Engineer: The target is an integrase core domain-containing protein from Actinomycetes, possibly just one domain of it: MRAAGVDPAPRRSGPTWREFLTAQAHTIIACDFLHLDTALGQGLYALAFLEHGTRRLHIAGVTAHPTREWTVQQARNLAVNLGTRVESLRFLLRDRDDKYSPSFDTVLKAEDIEVIKSAPQAPRMNAHCERIIRTLRDEILDQILILNETHARKVLAEYQRHYNEHRPHRARNQLPPNAHQQPAPMPDINARKVLRTRVLGGIINEYRYAA

The starting design is a 94-residue minibinder: NEEEEKIELYRFKLRLAKMALEELQEIQGYKITEEDIKELVEEAKSYGYKLTEEQLIELIREYFKKKKGEDLSEILIYNLFLIVYFENEIIRRQ

Where do they meet?

Analyst: Binder helix 1 lays F12, L16 and M19 across a partly hydrophobic surface that includes target I140, I144, V155 and E158. Helix 4 covers target I144, L145 and L195, while helix 3 reaches target L195 and R198. All structures and outcomes here are computed rather than measured, with each change in binding reflecting how a structure prediction model rates that mutant's interface.

Engineer: What does L82G do in helix 4?

Analyst: It ranks far lower than the starting design, which remains the incumbent. L82 rests against target I144, and with glycine the model cannot place the binder reliably. Glycine removes a hydrophobic side chain and tends to loosen helices, and either effect could contribute.

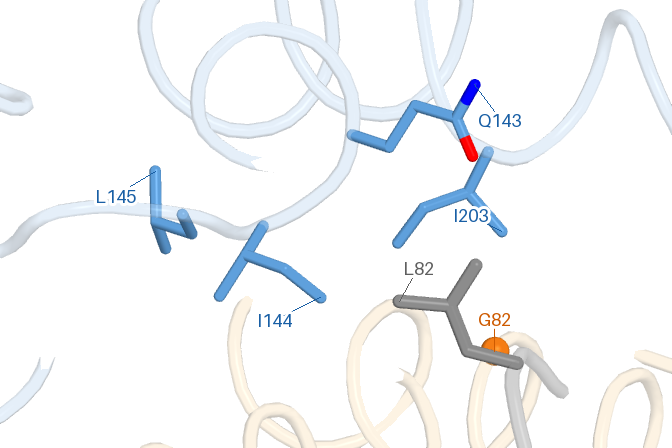
L82G beside target Q143, I144, L145 and I203, with the old side chain gray, the new one orange and target residues blue. The close-ups each come from a single predicted structure, whose polar contacts are dashed; the discussion ignores those that don't recur across predictions.

Engineer: And R15K, in helix 1?

Analyst: This mutant is a better predicted binder and becomes the incumbent. Arginine only grazes target H162, whereas lysine forms a salt bridge with target E158. Elsewhere, binder I57 and Y78 lose contact with target L195 and V199, respectively, so the gain is hard to assign to one interaction.

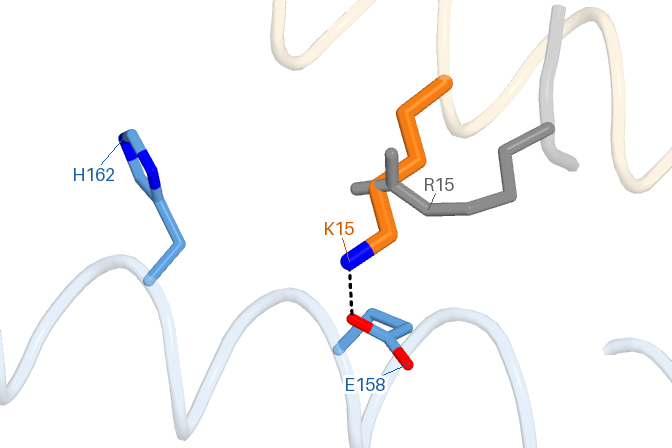
R15K near target E158 and H162.

Engineer: What about Y30I, in a loop?

Analyst: It ranks higher and is carried forward. Neither side chain holds a steady contact with the target, but the pose shifts, and binder K13 now lies against target E139 and hydrogen-bonds to its backbone. The benefit appears to be indirect.

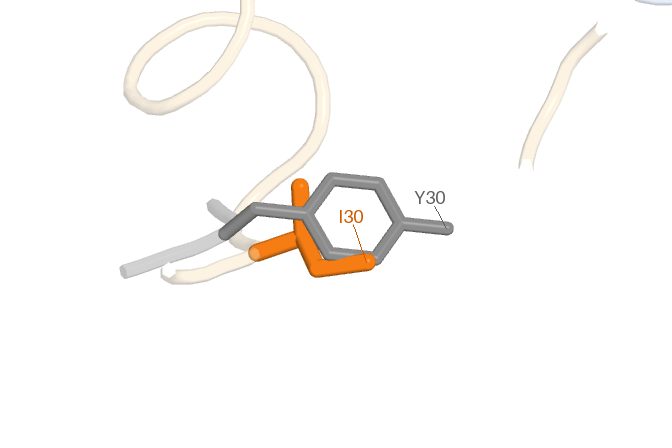
Y30I, with no target residue close enough to draw.

Engineer: How does F12N fare in helix 1?

Analyst: The modelled interaction gets weaker, so F12 stays. Its ring nestles among target I140, E158, Y159 and H162. Asparagine, small and polar, keeps none of those contacts, and the binder adopts a different pose, suggesting that the ring anchors this helix.

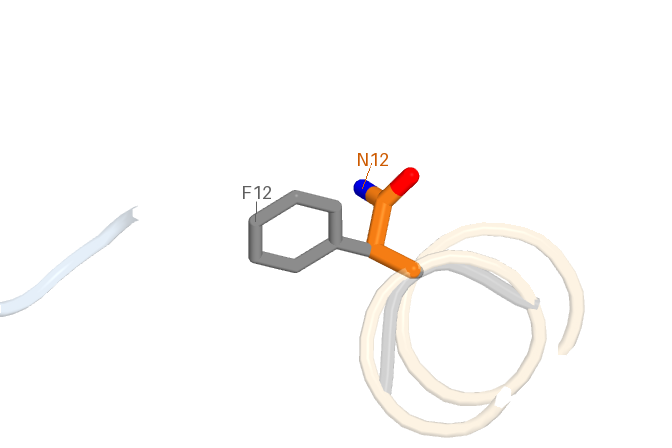
F12N, with the old binder laid onto the new pose and no target residue close enough to draw.

Engineer: What if K15R restores the original arginine?

Analyst: That ranks lower, and lysine is kept. This time both residues form a salt bridge with target E158, so the bridge alone cannot explain the preference. Binder K13 stops leaning on target E139, which may play a part.

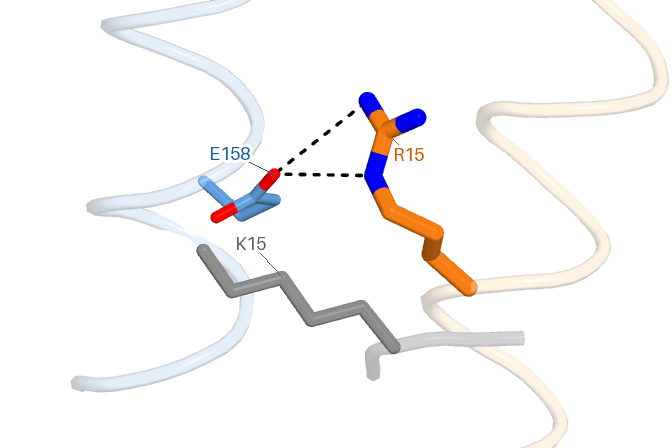
K15R beside target E158.

Engineer: How about E8H+L24M+Y85W, spanning helices 1 and 4?

Analyst: The combination is a poorer predicted binder and is dropped. H8 keeps the glutamate's contact with target H166 and adds target H162, M24 meets target L147 as leucine does, and W85 reaches target I189 where tyrosine has no steady partner. The pose shifts, giving binder Y78 and F81 new contacts but detaching K13 from target E139. Added contacts need not help, though no single mutation can be blamed.

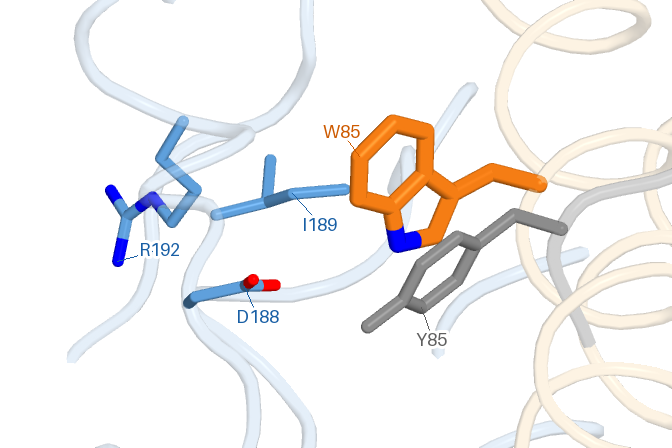
Y85W near target D188, I189 and R192.

Engineer: What comes of E54R in helix 3?

Analyst: By the model, it is less likely to bind, so E54 remains. The glutamate forms a salt bridge with target R198, while arginine finds no lasting contact and the binder sits differently. Putting a positive charge opposite another probably turns attraction into repulsion.

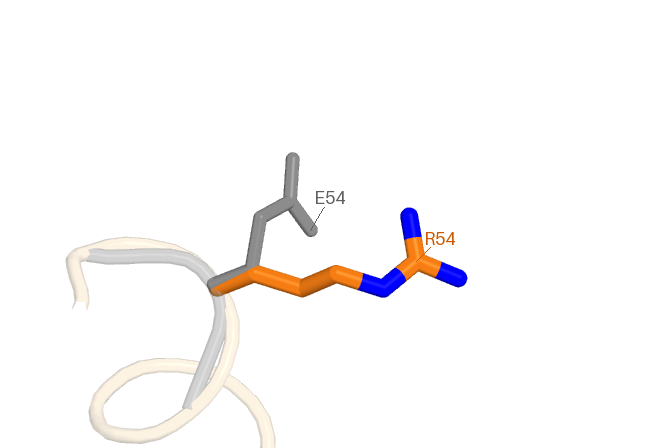
E54R, with the old binder overlaid on the new pose and no target residue near enough to show.

Engineer: And K13M+E53D+I75K, across helices 1, 3 and 4?

Analyst: It ranks about level, and the incumbent stands. M13 gives up lysine's hydrogen bonds to target E139 and Q143 but extends its packing to target Q143 and I144. Position 53 goes from resting against target R192 to forming a salt bridge with it. K75 keeps isoleucine's contacts with target L145 and I203, loses target V199 and hydrogen-bonds to target Y207. Gains and losses may cancel.

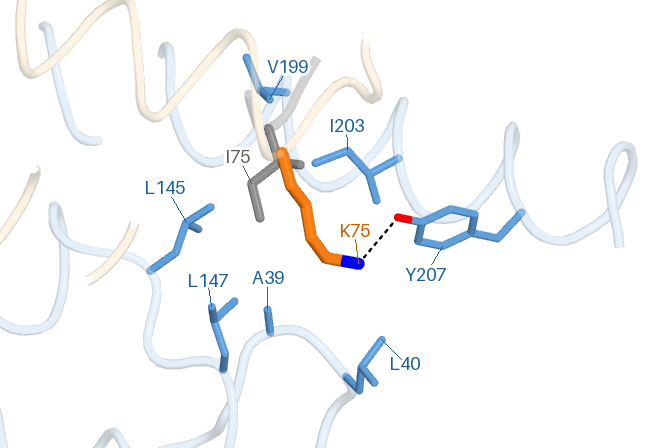
I75K among target L145, V199, I203 and Y207.

Engineer: What happens with F86I in helix 4?

Analyst: The modelled interaction gets much weaker, and F86 is retained. Its ring only brushes target Q143 and I144, and isoleucine has no steady contact. The pose shifts, separating binder E23 from target H151 and breaking the hydrogen bond from binder Y78 to the backbone of target Q143. The ring's own contacts hardly explain so large a drop; it may support the binder's shape.

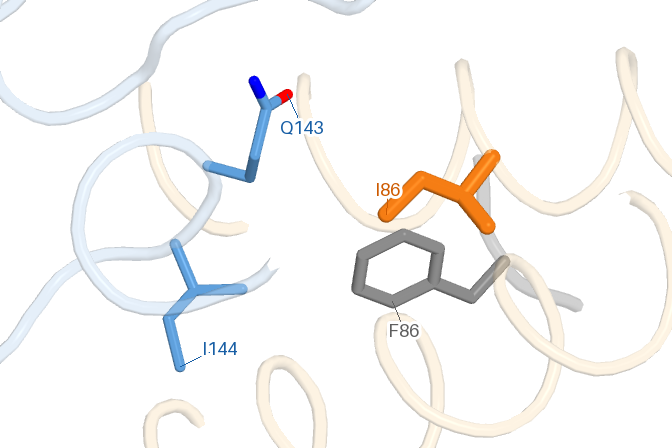
F86I near target Q143 and I144.

Engineer: Back in helix 1, what does F12T do?

Analyst: It makes a far poorer predicted binder and is discarded. As with asparagine, the contacts with target I140, E158, Y159 and H162 vanish and the pose changes. Both results suggest that a small polar residue cannot replace this large hydrophobic ring.

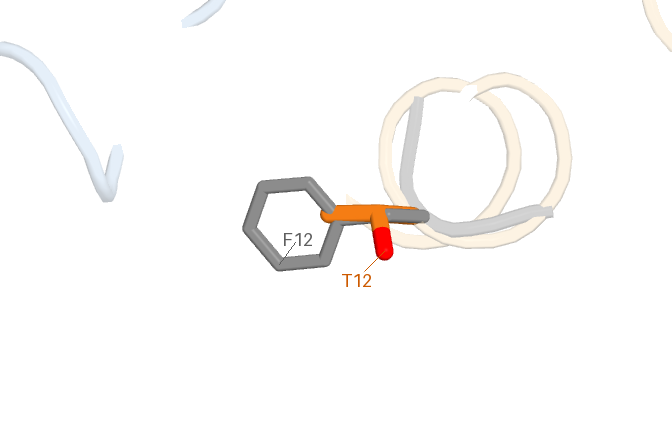
F12T, with the old binder superimposed on the new pose and no target residue within drawing range.

Engineer: What about K13L+A20T+E53D, in helices 1 and 3?

Analyst: This mutant is more likely to bind, by the model, and becomes the incumbent. L13 lies against target I140 and Q143 without lysine's hydrogen bonds. Where A20 scarcely reaches target L145, L147 and H151, T20 fits against them, hydrogen-bonding to that histidine and to the backbone of target L145. Position 53 moves from target R192 to L195. Elsewhere, binder K15 and Y78 gain contacts while L16, E23 and I75 lose some. Threonine's mix of methyl and hydroxyl plausibly suits its site, but its effect is not isolated.

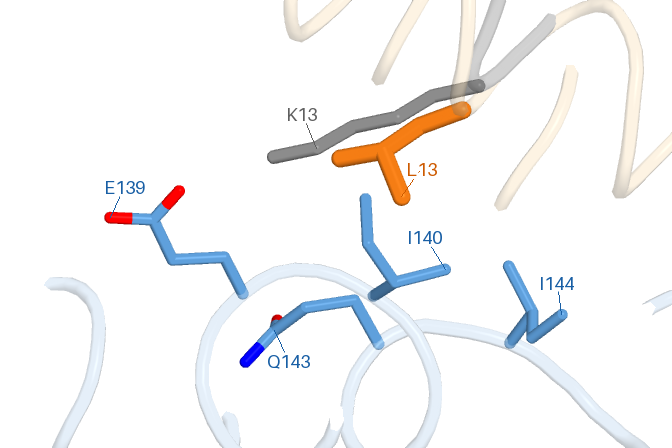
K13L beside target E139, I140, Q143 and I144.

Engineer: How does E23I fare in helix 1?

Analyst: The ranking hardly moves, so E23 stays. Isoleucine gives up the salt bridge with target K154, keeps contact with target H151 and adds target L147. Hydrophobic packing may make up for the lost charge pair.

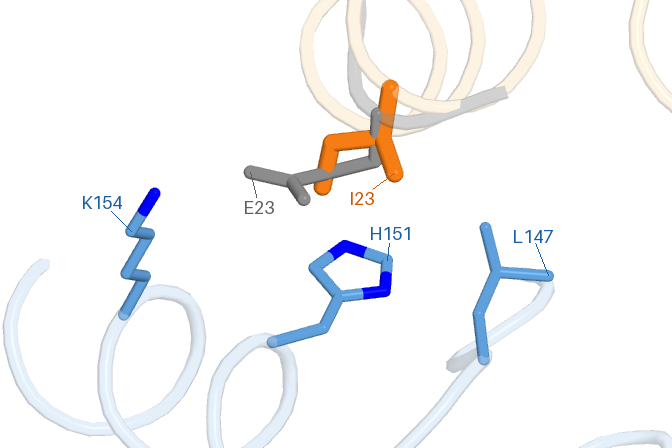
E23I near target L147, H151 and K154.

Engineer: And F81R in helix 4?

Analyst: Predicted binding is about the same, and the mutation is not adopted. F81 sits against target L195, while arginine has no steady partner, and binder I75 regains target L145. This ring seems much more dispensable than F12.

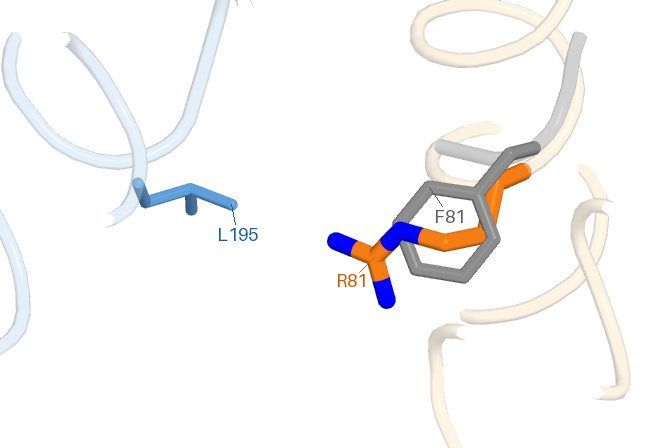
F81R near target L195.

Engineer: What does I27Q do in helix 1?

Analyst: It ranks alongside the incumbent, which stays. Both side chains merely skim target L147 and N148. Contacts gained elsewhere, including binder Y10 with target M186, bring no clear benefit.

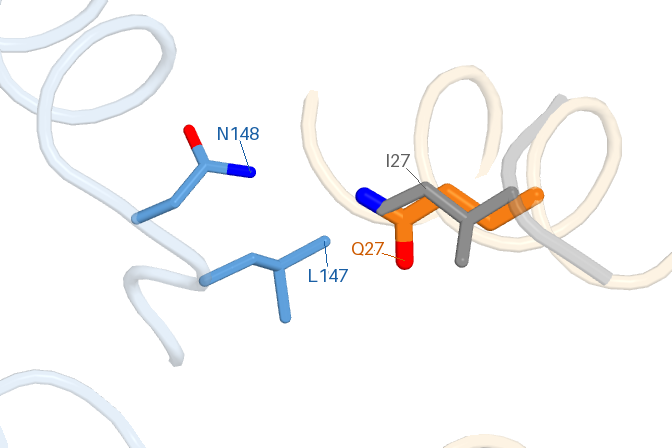
I27Q beside target L147 and N148.

Engineer: How about K15N+L16I+D53N, in helices 1 and 3?

Analyst: The model finds it far less likely to bind, so the incumbent holds. N15 loses lysine's salt bridge and packing with target E158, and N53 only grazes target L195, where aspartate packs. I16 keeps leucine's partners, target I144, V155 and E158, yet binder L13 loses target Q143, and T20 loses its hold on target L145. Lost charges or isoleucine's branching near the backbone could be responsible, but the effects cannot be separated.

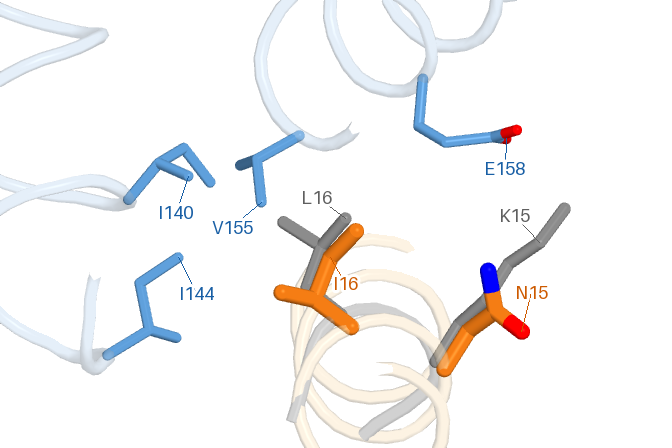
L16I and K15N among target I140, I144, V155 and E158.

Engineer: And I27Y?

Analyst: The modelled interaction is essentially unchanged, and I27 is kept. Tyrosine lacks even isoleucine's light touch on target L147 and N148. Together with I27Q, this suggests that the position contributes little to the interface.

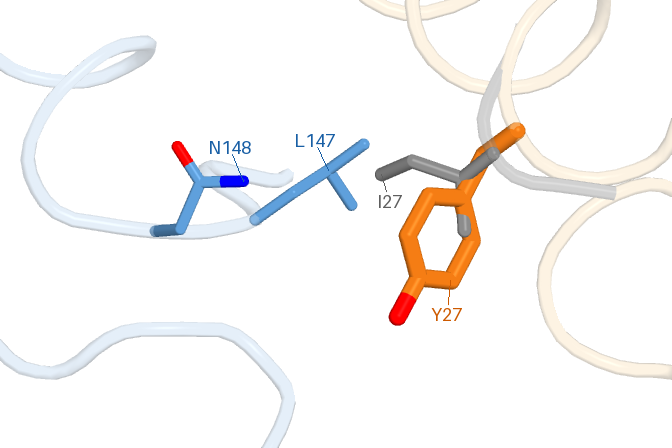
I27Y near target L147 and N148.

Engineer: Which design comes out best overall?

Analyst: The one carrying K13L+R15K+A20T+Y30I+E53D, which ranks far above the start and has a confidently predicted interface: NEEEEKIELYRFLLKLAKMTLEELQEIQGIKITEEDIKELVEEAKSYGYKLTDEQLIELIREYFKKKKGEDLSEILIYNLFLIVYFENEIIRRQ

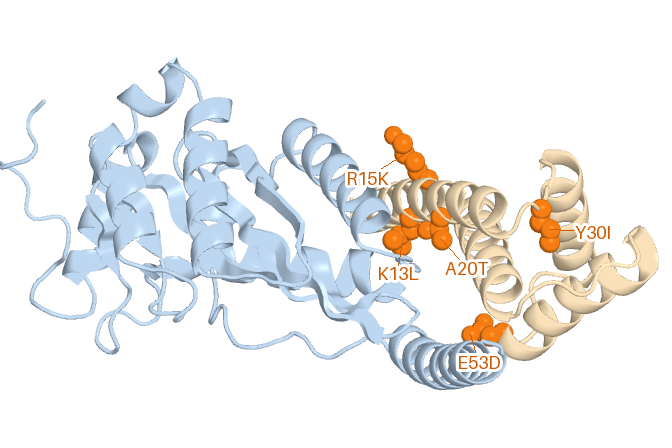
The whole final complex, with the target pale blue, the binder pale orange and side chains that differ from the start as orange spheres.

Engineer: So what does this target want from a binder?

Analyst: The predictions favor a hydrophobic center flanked by matching charges. On the binder, that means a large ring at 12 for the patch around target I140 and Y159, and leucine at 82 against target I144. Lysine is preferred over arginine at 15, facing target E158, and glutamate at 54 suits target R198. Binder L13, T20 and D53 are favored as a set, with threonine supplying hydrogen bonds to target L145 and H151. Binder L16, M19 and Y78 add broad packing, though none is tested alone, while I30 and F86 seem to help indirectly.

Binder positions 23, 27 and 81 tolerate the substitutions tried. The predictions argue against small polar residues at 12, glycine at 82, isoleucine at 86 and charge reversal at 54, as well as the combinations K15N+L16I+D53N and E8H+L24M+Y85W.